# Nanobody recognition of a bacterial DUF1801 domain-containing protein

Target, a bacterial DUF1801 domain-containing protein: MALREIILEFDAEISEAWKYRMPFFLFRQKMFCYLWIDRKTRQPYIGIVEGGKLTHPALIRGSRARMKIIRIEPEKDIPIKTIYNVLEMAQRFYQ

Starting nanobody: QVQLVESGGGLVQAGGSLRLSCAASGFDILLNPVGWYRQAPGKEREFVAAISVLLGLTYYADSVKGRFTISRDNAKNTVYLQMNSLKPEDTAVYYCAVADGDYDNITDEYDYWGQGTQVTVSS

Co-folded model of the target and the binder:
Amino acid sequence: MALREIILEFDAEISEAWKYRMPFFLFRQKMFCYLWIDRKTRQPYIGIVEGGKLTHPALIRGSRARMKIIRIEPEKDIPIKTIYNVLEMAQRFYQ
Amino acid sequence: QVQLVESGGGLVQAGGSLRLSCAASGFDILLNPVGWYRQAPGKEREFVAAISVLLGLTYYADSVKGRFTISRDNAKNTVYLQMNSLKPEDTAVYYCAVADGDYDNITDEYDYWGQGTQVTVSS
């Protein structure tokens, strides 16, 4: 719930949808980011669709070919400033 | 090894209610979202509702908002779809589905589907 609100509050042009079997967010009707869970760690994460084009300490590629994620630690405060910094960087690839 | 079994369908008059169940085995419904879909004869399968338990999110198709409620029972590893104020256009086979969500595969294809339960709403 908190992650959803944080993403929606980032920019008025973000919309929420159930797409691709996931809680998904579009920026200007294009795939922007999504919410998912790592099954092994049970940590929620934010998937950044254009993450492969970005370099940031909070972005983790893992075994992904194209996307990167921001992991959210359930016992700590949500790193809103870090999330917004990454979203601002990703936003630049959208018209 | 993953199985999804829907139950609770049947024949009901318009305005009535039914509660569908999706019981999962070989899969923990807490980890990945569970979606409900329906398919009427001659039509494409359409989205009805979804729940992500761990993320605390629910979603509904516009055609069912305010009438259907999705919920879960963790102890039974089961998701429920409460369907109220049923209409003849709700007549369909109802399916639950899950995706294996350990990677960032952006697709509309689900990994597991139940066999479905028939809901028939008479006018």

The site combines nonpolar target residues, including Trp18, Pro23, Trp36 and Ile37, with the basic Arg21, Arg39, Arg42 and Arg64. Of the nanobody's binding loops, CDR1 lies near Trp36 and Arg42, CDR2 covers Pro23 and Ile37, and CDR3 runs past Tyr20 and Arg21. Framework residues help to surround Trp18.

Residues are numbered sequentially along each chain, not by an antibody convention. All structures and effects on binding are computed rather than measured.

## 1. Y59H

Y59H, in CDR2, is predicted to weaken binding relative to the starting design. The binder's Tyr59 hydrogen-bonds to target Glu16 and rests against Trp18 and Pro23. The mutant cannot be placed reliably, but histidine's shorter, more polar side chain probably struggles to serve both roles.

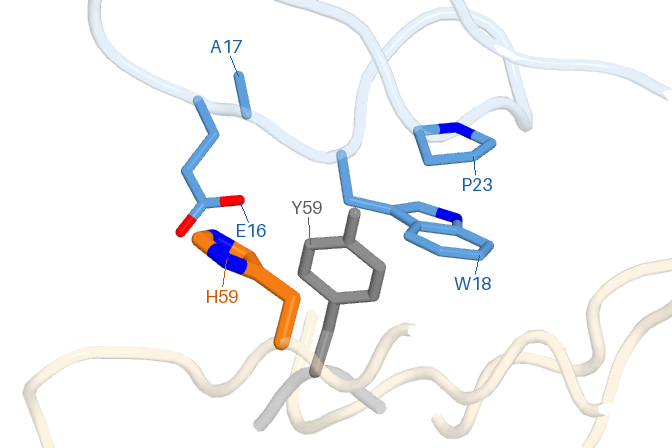
Y59H is shown with target Glu16, Ala17, Trp18 and Pro23, with the old side chain gray, the new one orange and the target's residues blue. Here and below, any dashes link polar atoms that lie close in one sampled model; the description keeps to bonds found in a majority of the models.

## 2. L55Q

With L55Q, predicted affinity falls sharply. Leu55 of CDR2 lies against target Leu35 and Ile37, while its backbone hydrogen-bonds to that of Met1. No dependable structure emerges for the mutant. A likely cost is that glutamine brings an amide to hydrocarbon side chains that cannot replace its hydrogen bonds with water.

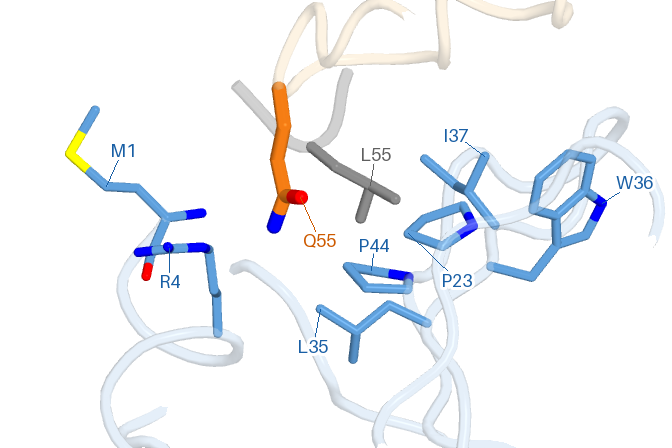
L55Q is shown near target Met1, Leu35, Ile37 and Pro44.

## 3. Y59I

The Y59I mutant scores far below the starting design, and its placement is uncertain. Isoleucine offers neither a hydroxyl for target Glu16 nor a flat ring for Trp18 and Pro23, which suggests that hydrophobicity alone is insufficient here.

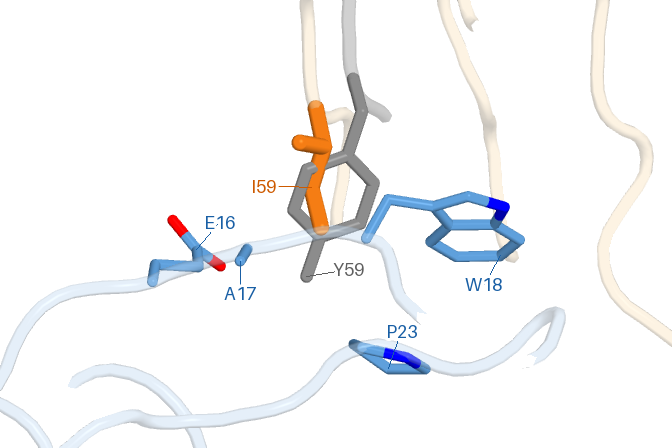
Y59I appears beside target Glu16, Ala17, Trp18 and Pro23.

## 4. N32H, A50S, Y59L and D104S

Together, N32H, A50S, Y59L and D104S are predicted to be harmful. In the starting binder, Asn32 touches target Trp36, Ala50 meets Trp18 and Asp104 meets Arg64. Losing the Tyr59 ring is a plausible cause, but the substitutions span all three loops and yield no trustworthy complex, so their effects cannot be separated.

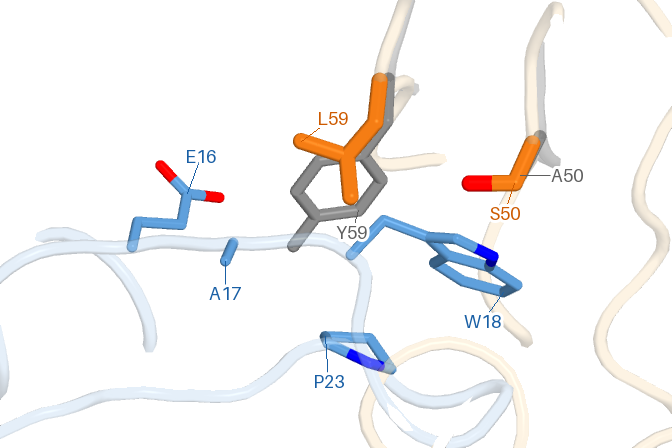
Y59L and A50S are laid onto the earlier design's pose, beside target Glu16, Trp18 and Pro23.

## 5. L55N

L55N is expected to give a much weaker binder. Asparagine is close to leucine in size, yet fares as poorly as glutamine. Although the mutant's contacts are unresolved, both results point to a preference for a nonpolar partner at target Leu35 and Ile37.

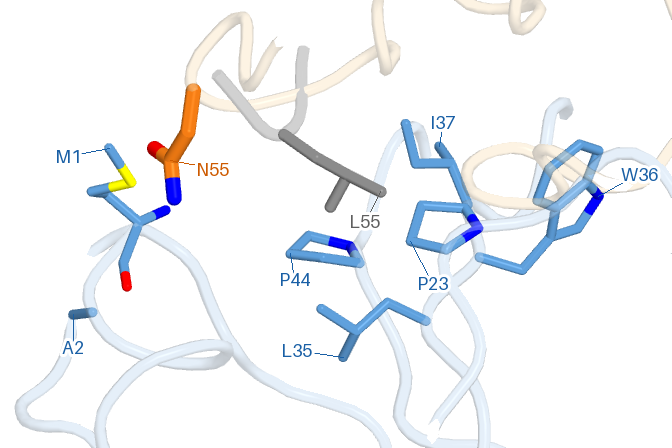
L55N is laid onto the earlier design's pose, near target Met1, Leu35 and Ile37.

## 6. L31W, L54M, D102S and N105R

With L31W, L54M, D102S and N105R, predicted affinity rises, and this mutant becomes the best design so far. In CDR1, Trp31 keeps leucine's contacts with target Arg39 and Arg42, reaches Ile37 and adds a backbone hydrogen bond with Arg39. Met54 of CDR2 stays against Ile37. In CDR3, marginal contacts become hydrogen bonds: Ser102 with target Arg39, and Arg105 through a backbone bond with Arg21.

Elsewhere, the binder's Ser52 gains contact with Trp18 and Pro23, while its Asp28 loses a salt bridge to Arg42. No single substitution can be credited with the net gain.

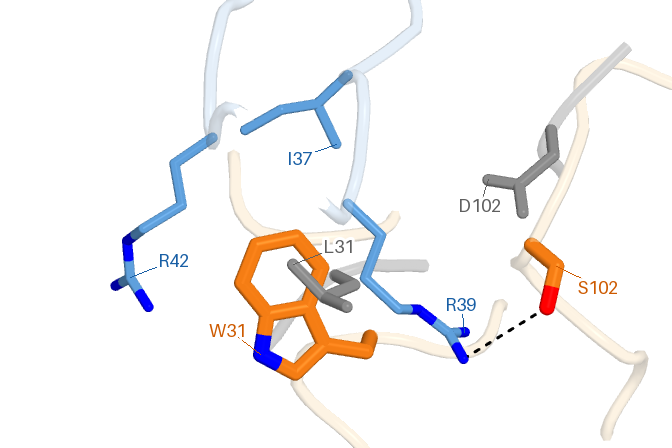
L31W and D102S are shown with target Ile37, Arg39 and Arg42.

## 7. S52F

S52F is predicted to strengthen binding and is carried forward. Where Ser52 of CDR2 touches target Trp18 and Pro23, phenylalanine spans Pro23, Trp36 and Ile37. Its ring probably covers nonpolar surface that serine leaves open. The binder also gains a salt bridge from Asp100 to target Arg39 and a backbone hydrogen bond between Gly101 and Trp36, although its Trp31 no longer leans on Arg39.

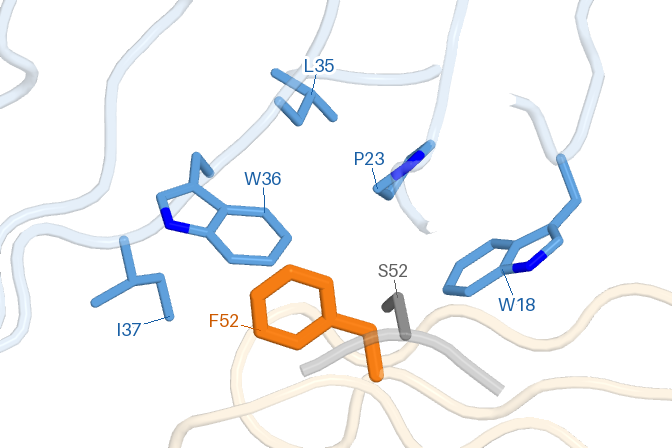
S52F appears among target Trp18, Pro23, Leu35, Trp36 and Ile37.

## 8. F27W and A50E

The mutant carrying F27W and A50E scores far below the best design so far. Beforehand, the binder's Phe27 only grazes target Arg39, whereas Ala50 sits against Trp18. Pressing a larger, charged glutamate against that indole could be costly, but the complex is too uncertain to confirm this, and F27W may contribute.

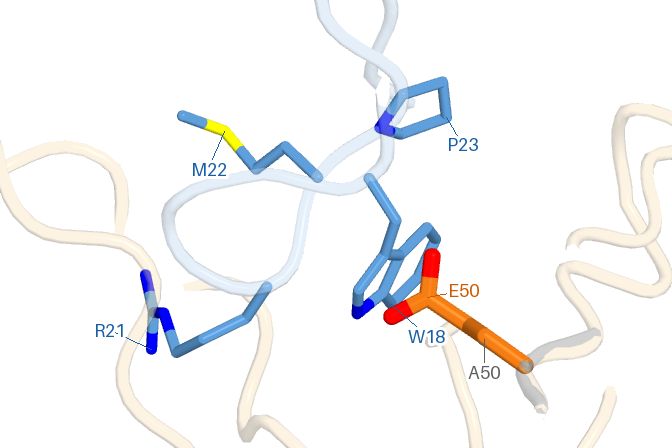
A50E is laid onto the earlier design's pose, with target Trp18, Arg21, Met22 and Pro23.

## 9. R105V

R105V is predicted to be harmless, but brings no gain and is not kept. The backbone hydrogen bond between the binder's Arg105 and target Arg21 gives way to glancing contacts with Arg21 and Met22. Neither that bond nor the long, charged side chain appears essential.

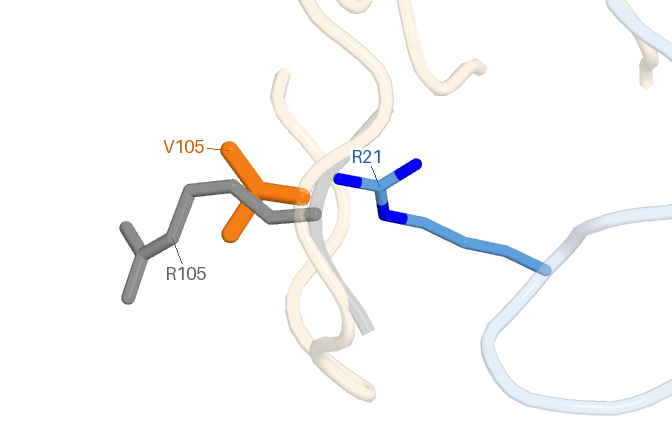
R105V is shown next to target Arg21.

## 10. A50F, Y103D, R105N and I106D

Combining A50F, Y103D, R105N and I106D is predicted to weaken binding greatly. The binder's Ile106 normally nestles among target Tyr20, Phe24, Met31 and Met67, an unfavorable setting for aspartate. Phenylalanine at position 50 might also crowd Trp18, while the replaced Tyr103 has only slight contact with Arg21 and Trp36. Without a reliable model, the cause remains open.

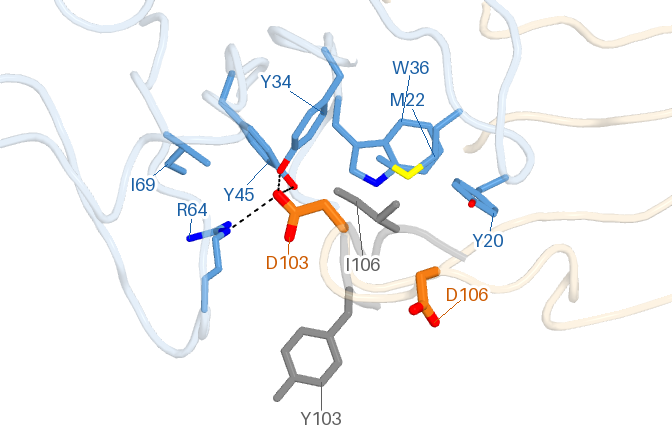
Y103D and I106D are shown with target Tyr20, Met22, Tyr34, Trp36 and Tyr45.

## 11. N32K

N32K leaves predicted affinity about the same and is not adopted. In this background, neither asparagine nor lysine at this CDR1 position holds a lasting contact with the target. Shifts elsewhere may offset each other: the binder's Leu55 gains a backbone hydrogen bond with Met1, while its Gly101 loses one with Trp36.

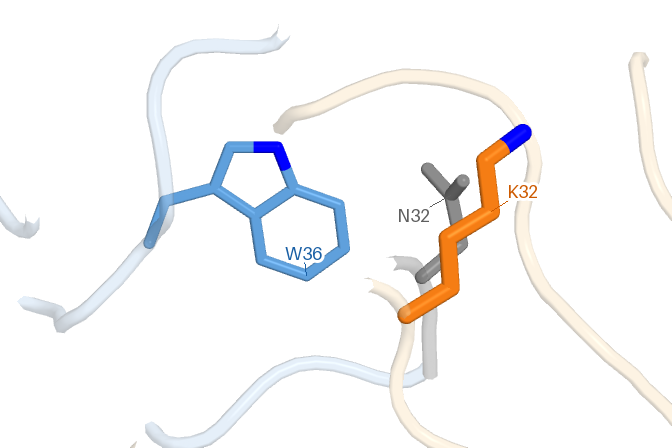
N32K is shown near target Trp36.

## 12. T107S

The T107S mutant scores about level with the best design so far, which retains threonine. Serine preserves the backbone hydrogen bond between this CDR3 position and target Arg21, but no longer rests against that residue. Threonine's methyl group therefore seems dispensable.

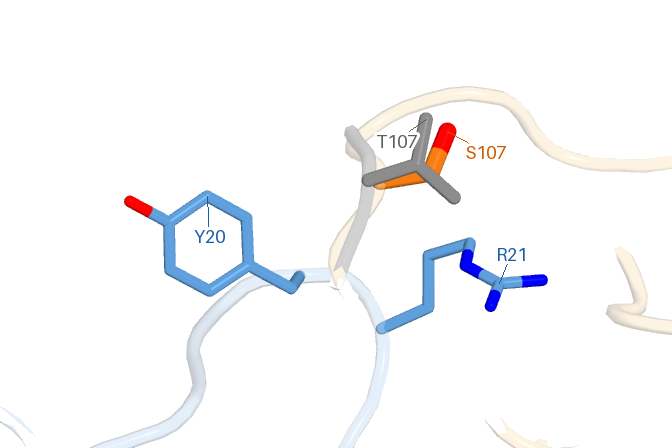
T107S appears beside target Tyr20 and Arg21.

## 13. F52G

Under F52G, predicted affinity falls steeply. The ring's contacts with target Pro23, Trp36 and Ile37 vanish, leaving glycine just brushing Trp18, and the binder's Leu55 loses its hold on Ile37. Together with S52F, this supports the idea that filling this space matters. Glycine may also loosen CDR2.

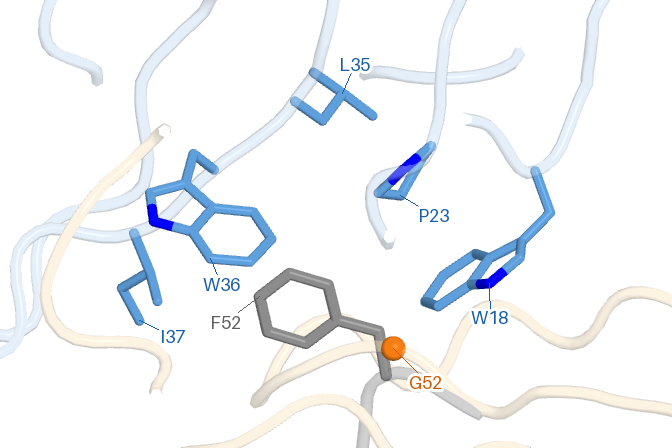
F52G is shown among target Trp18, Pro23, Leu35, Trp36 and Ile37.

## 14. W31L, F52G, R105D and I106Y

The mutant with W31L, F52G, R105D and I106Y is expected to be a far weaker binder, and has no well-defined position on the target. F52G alone causes a large predicted loss, so little can be inferred about the others, including whether tyrosine fits the nonpolar pocket around the binder's Ile106.

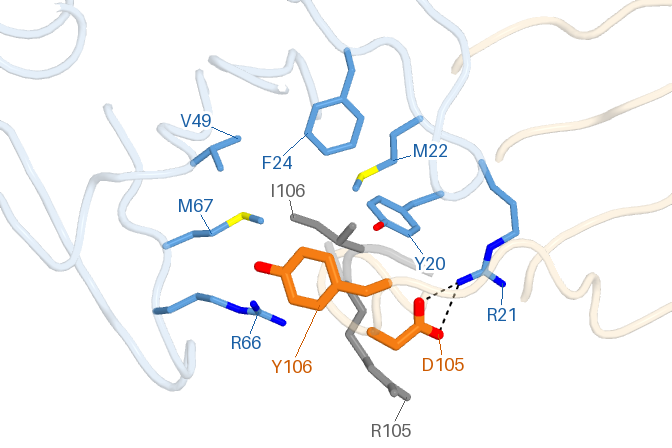
I106Y and R105D are shown with target Tyr20, Arg21, Phe24, Val49 and Met67.

## 15. Y59D

Y59D is predicted to be very harmful. In the best design so far, Tyr59 lies across target Ala17, Trp18 and Pro23. The new contacts cannot be assigned, but aspartate removes the aromatic surface and may be repelled by the target's nearby Glu16.

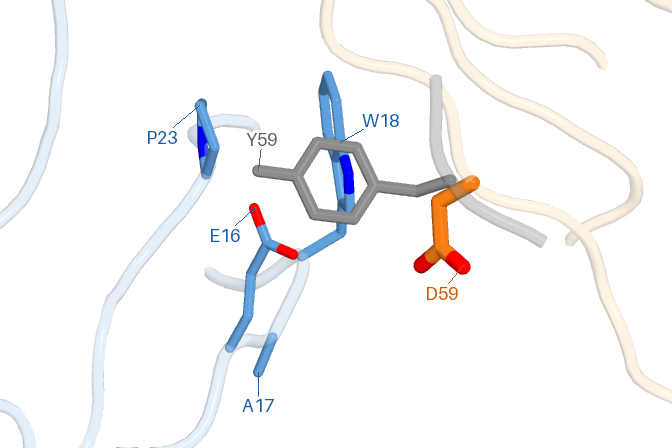
Y59D appears with target Glu16, Ala17, Trp18 and Pro23.

## 16. G101D

The G101D mutant scores above the best design so far and replaces it. This CDR3 position trades a backbone hydrogen bond with target Trp36 for a salt bridge with Arg21. The charge pairing apparently outweighs some costs: the binder's Arg105 now lies close to the similarly charged Arg21, its Ile106 loses contact with Met31, and its Thr107 sits less snugly against Arg21.

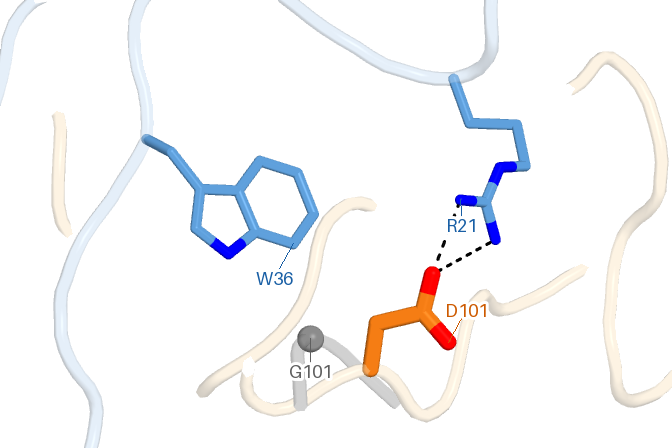
G101D is shown with target Arg21 and Trp36.

## 17. E109G

E109G is predicted to weaken binding. Glu109 of CDR3 has a backbone hydrogen bond with target Arg21, whereas glycine makes no persistent contact. The binder's Asp101 also loses its salt bridge, and Ser102 replaces Asp104 as a hydrogen-bond partner of target Tyr45. Added flexibility may allow the loop to rearrange.

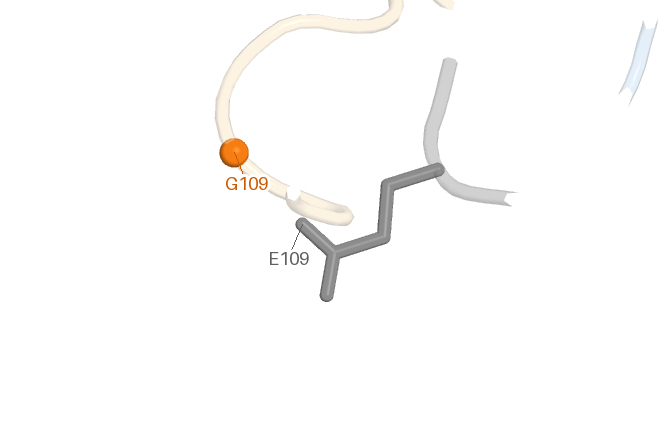
E109G is shown with the old binder laid onto the new pose and no target residue close enough to draw.

## 18. T107G

With T107G, predicted affinity falls. The backbone hydrogen bond with target Arg21 survives, so the contacts do not explain the loss. Since serine is tolerated here in an earlier background, a small side chain may help to hold CDR3 in shape.

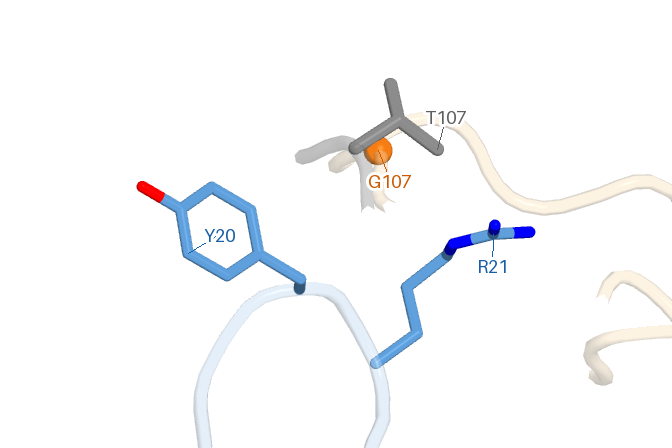
T107G is shown beside target Tyr20 and Arg21.

## 19. I29S and V98I

I29S and V98I together are predicted to be helpful, and both are kept. Neither position, in CDR1 and CDR3 respectively, engages the target consistently before or after. However, the binder's Leu55 gains contact with target Pro44, and its Ile106 with Met31 and Val49. An indirect adjustment of the loops is plausible, though either substitution could be responsible.

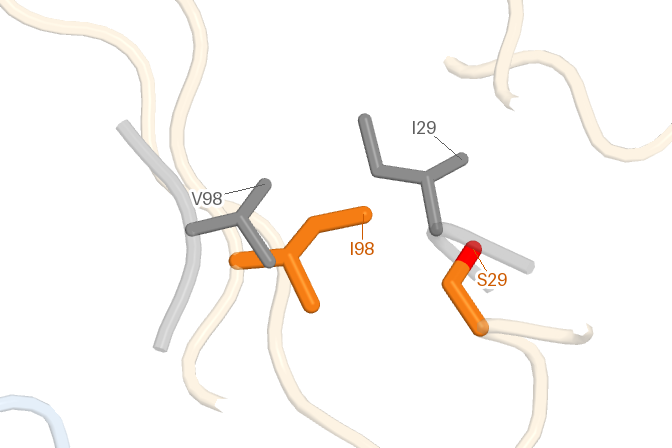
I29S and V98I are shown with no target residue close enough to draw.

## The resulting design

The best design overall carries I29S, L31W, S52F, L54M, V98I, G101D, D102S and N105R. It scores far above the starting nanobody, and its interface is predicted with confidence.

Final sequence: QVQLVESGGGLVQAGGSLRLSCAASGFDSLWNPVGWYRQAPGKEREFVAAIFVMLGLTYYADSVKGRFTISRDNAKNTVYLQMNSLKPEDTAVYYCAIADDSYDRITDEYDYWGQGTQVTVSS

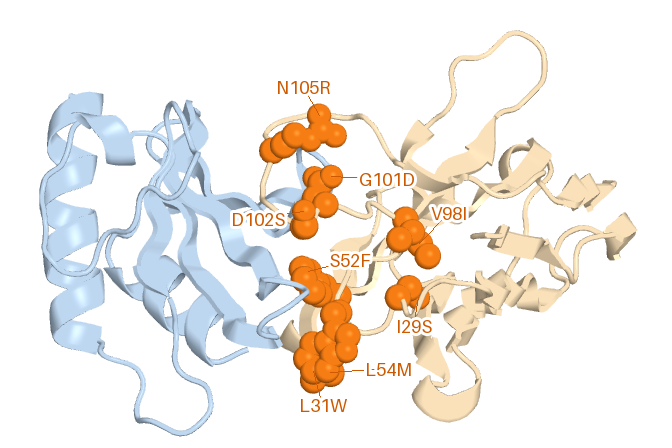
The whole final complex is shown with the target pale blue, the binder pale orange and the side chains that differ from the start as orange spheres.

## What this target wants from a binder

The predictions favor aromatic and nonpolar side chains in CDR2: phenylalanine at 52 for target Pro23, Trp36 and Ile37, leucine at 55 for Leu35 and Ile37, and tyrosine at 59 to cover Trp18 and Pro23 while hydrogen-bonding to Glu16. A small Ala50 beside target Trp18, a broad Trp31 against Ile37 and Arg42, and an aliphatic Ile106 in the pocket around Phe24 also appear suitable, though these positions are varied only in combinations.

In CDR3, the predictions favor organizing the loop around target Arg21, with an acidic side chain at binder position 101 and backbone hydrogen bonds at 107 and 109. Positions 32 and 105 show some tolerance, and serine can stand in at 107. The changes to avoid are polar amides at 55, replacement of Tyr59, and glycine at 52, 107 or 109. Bulk or charge at 50, and charge at 106, are probably unfavorable too.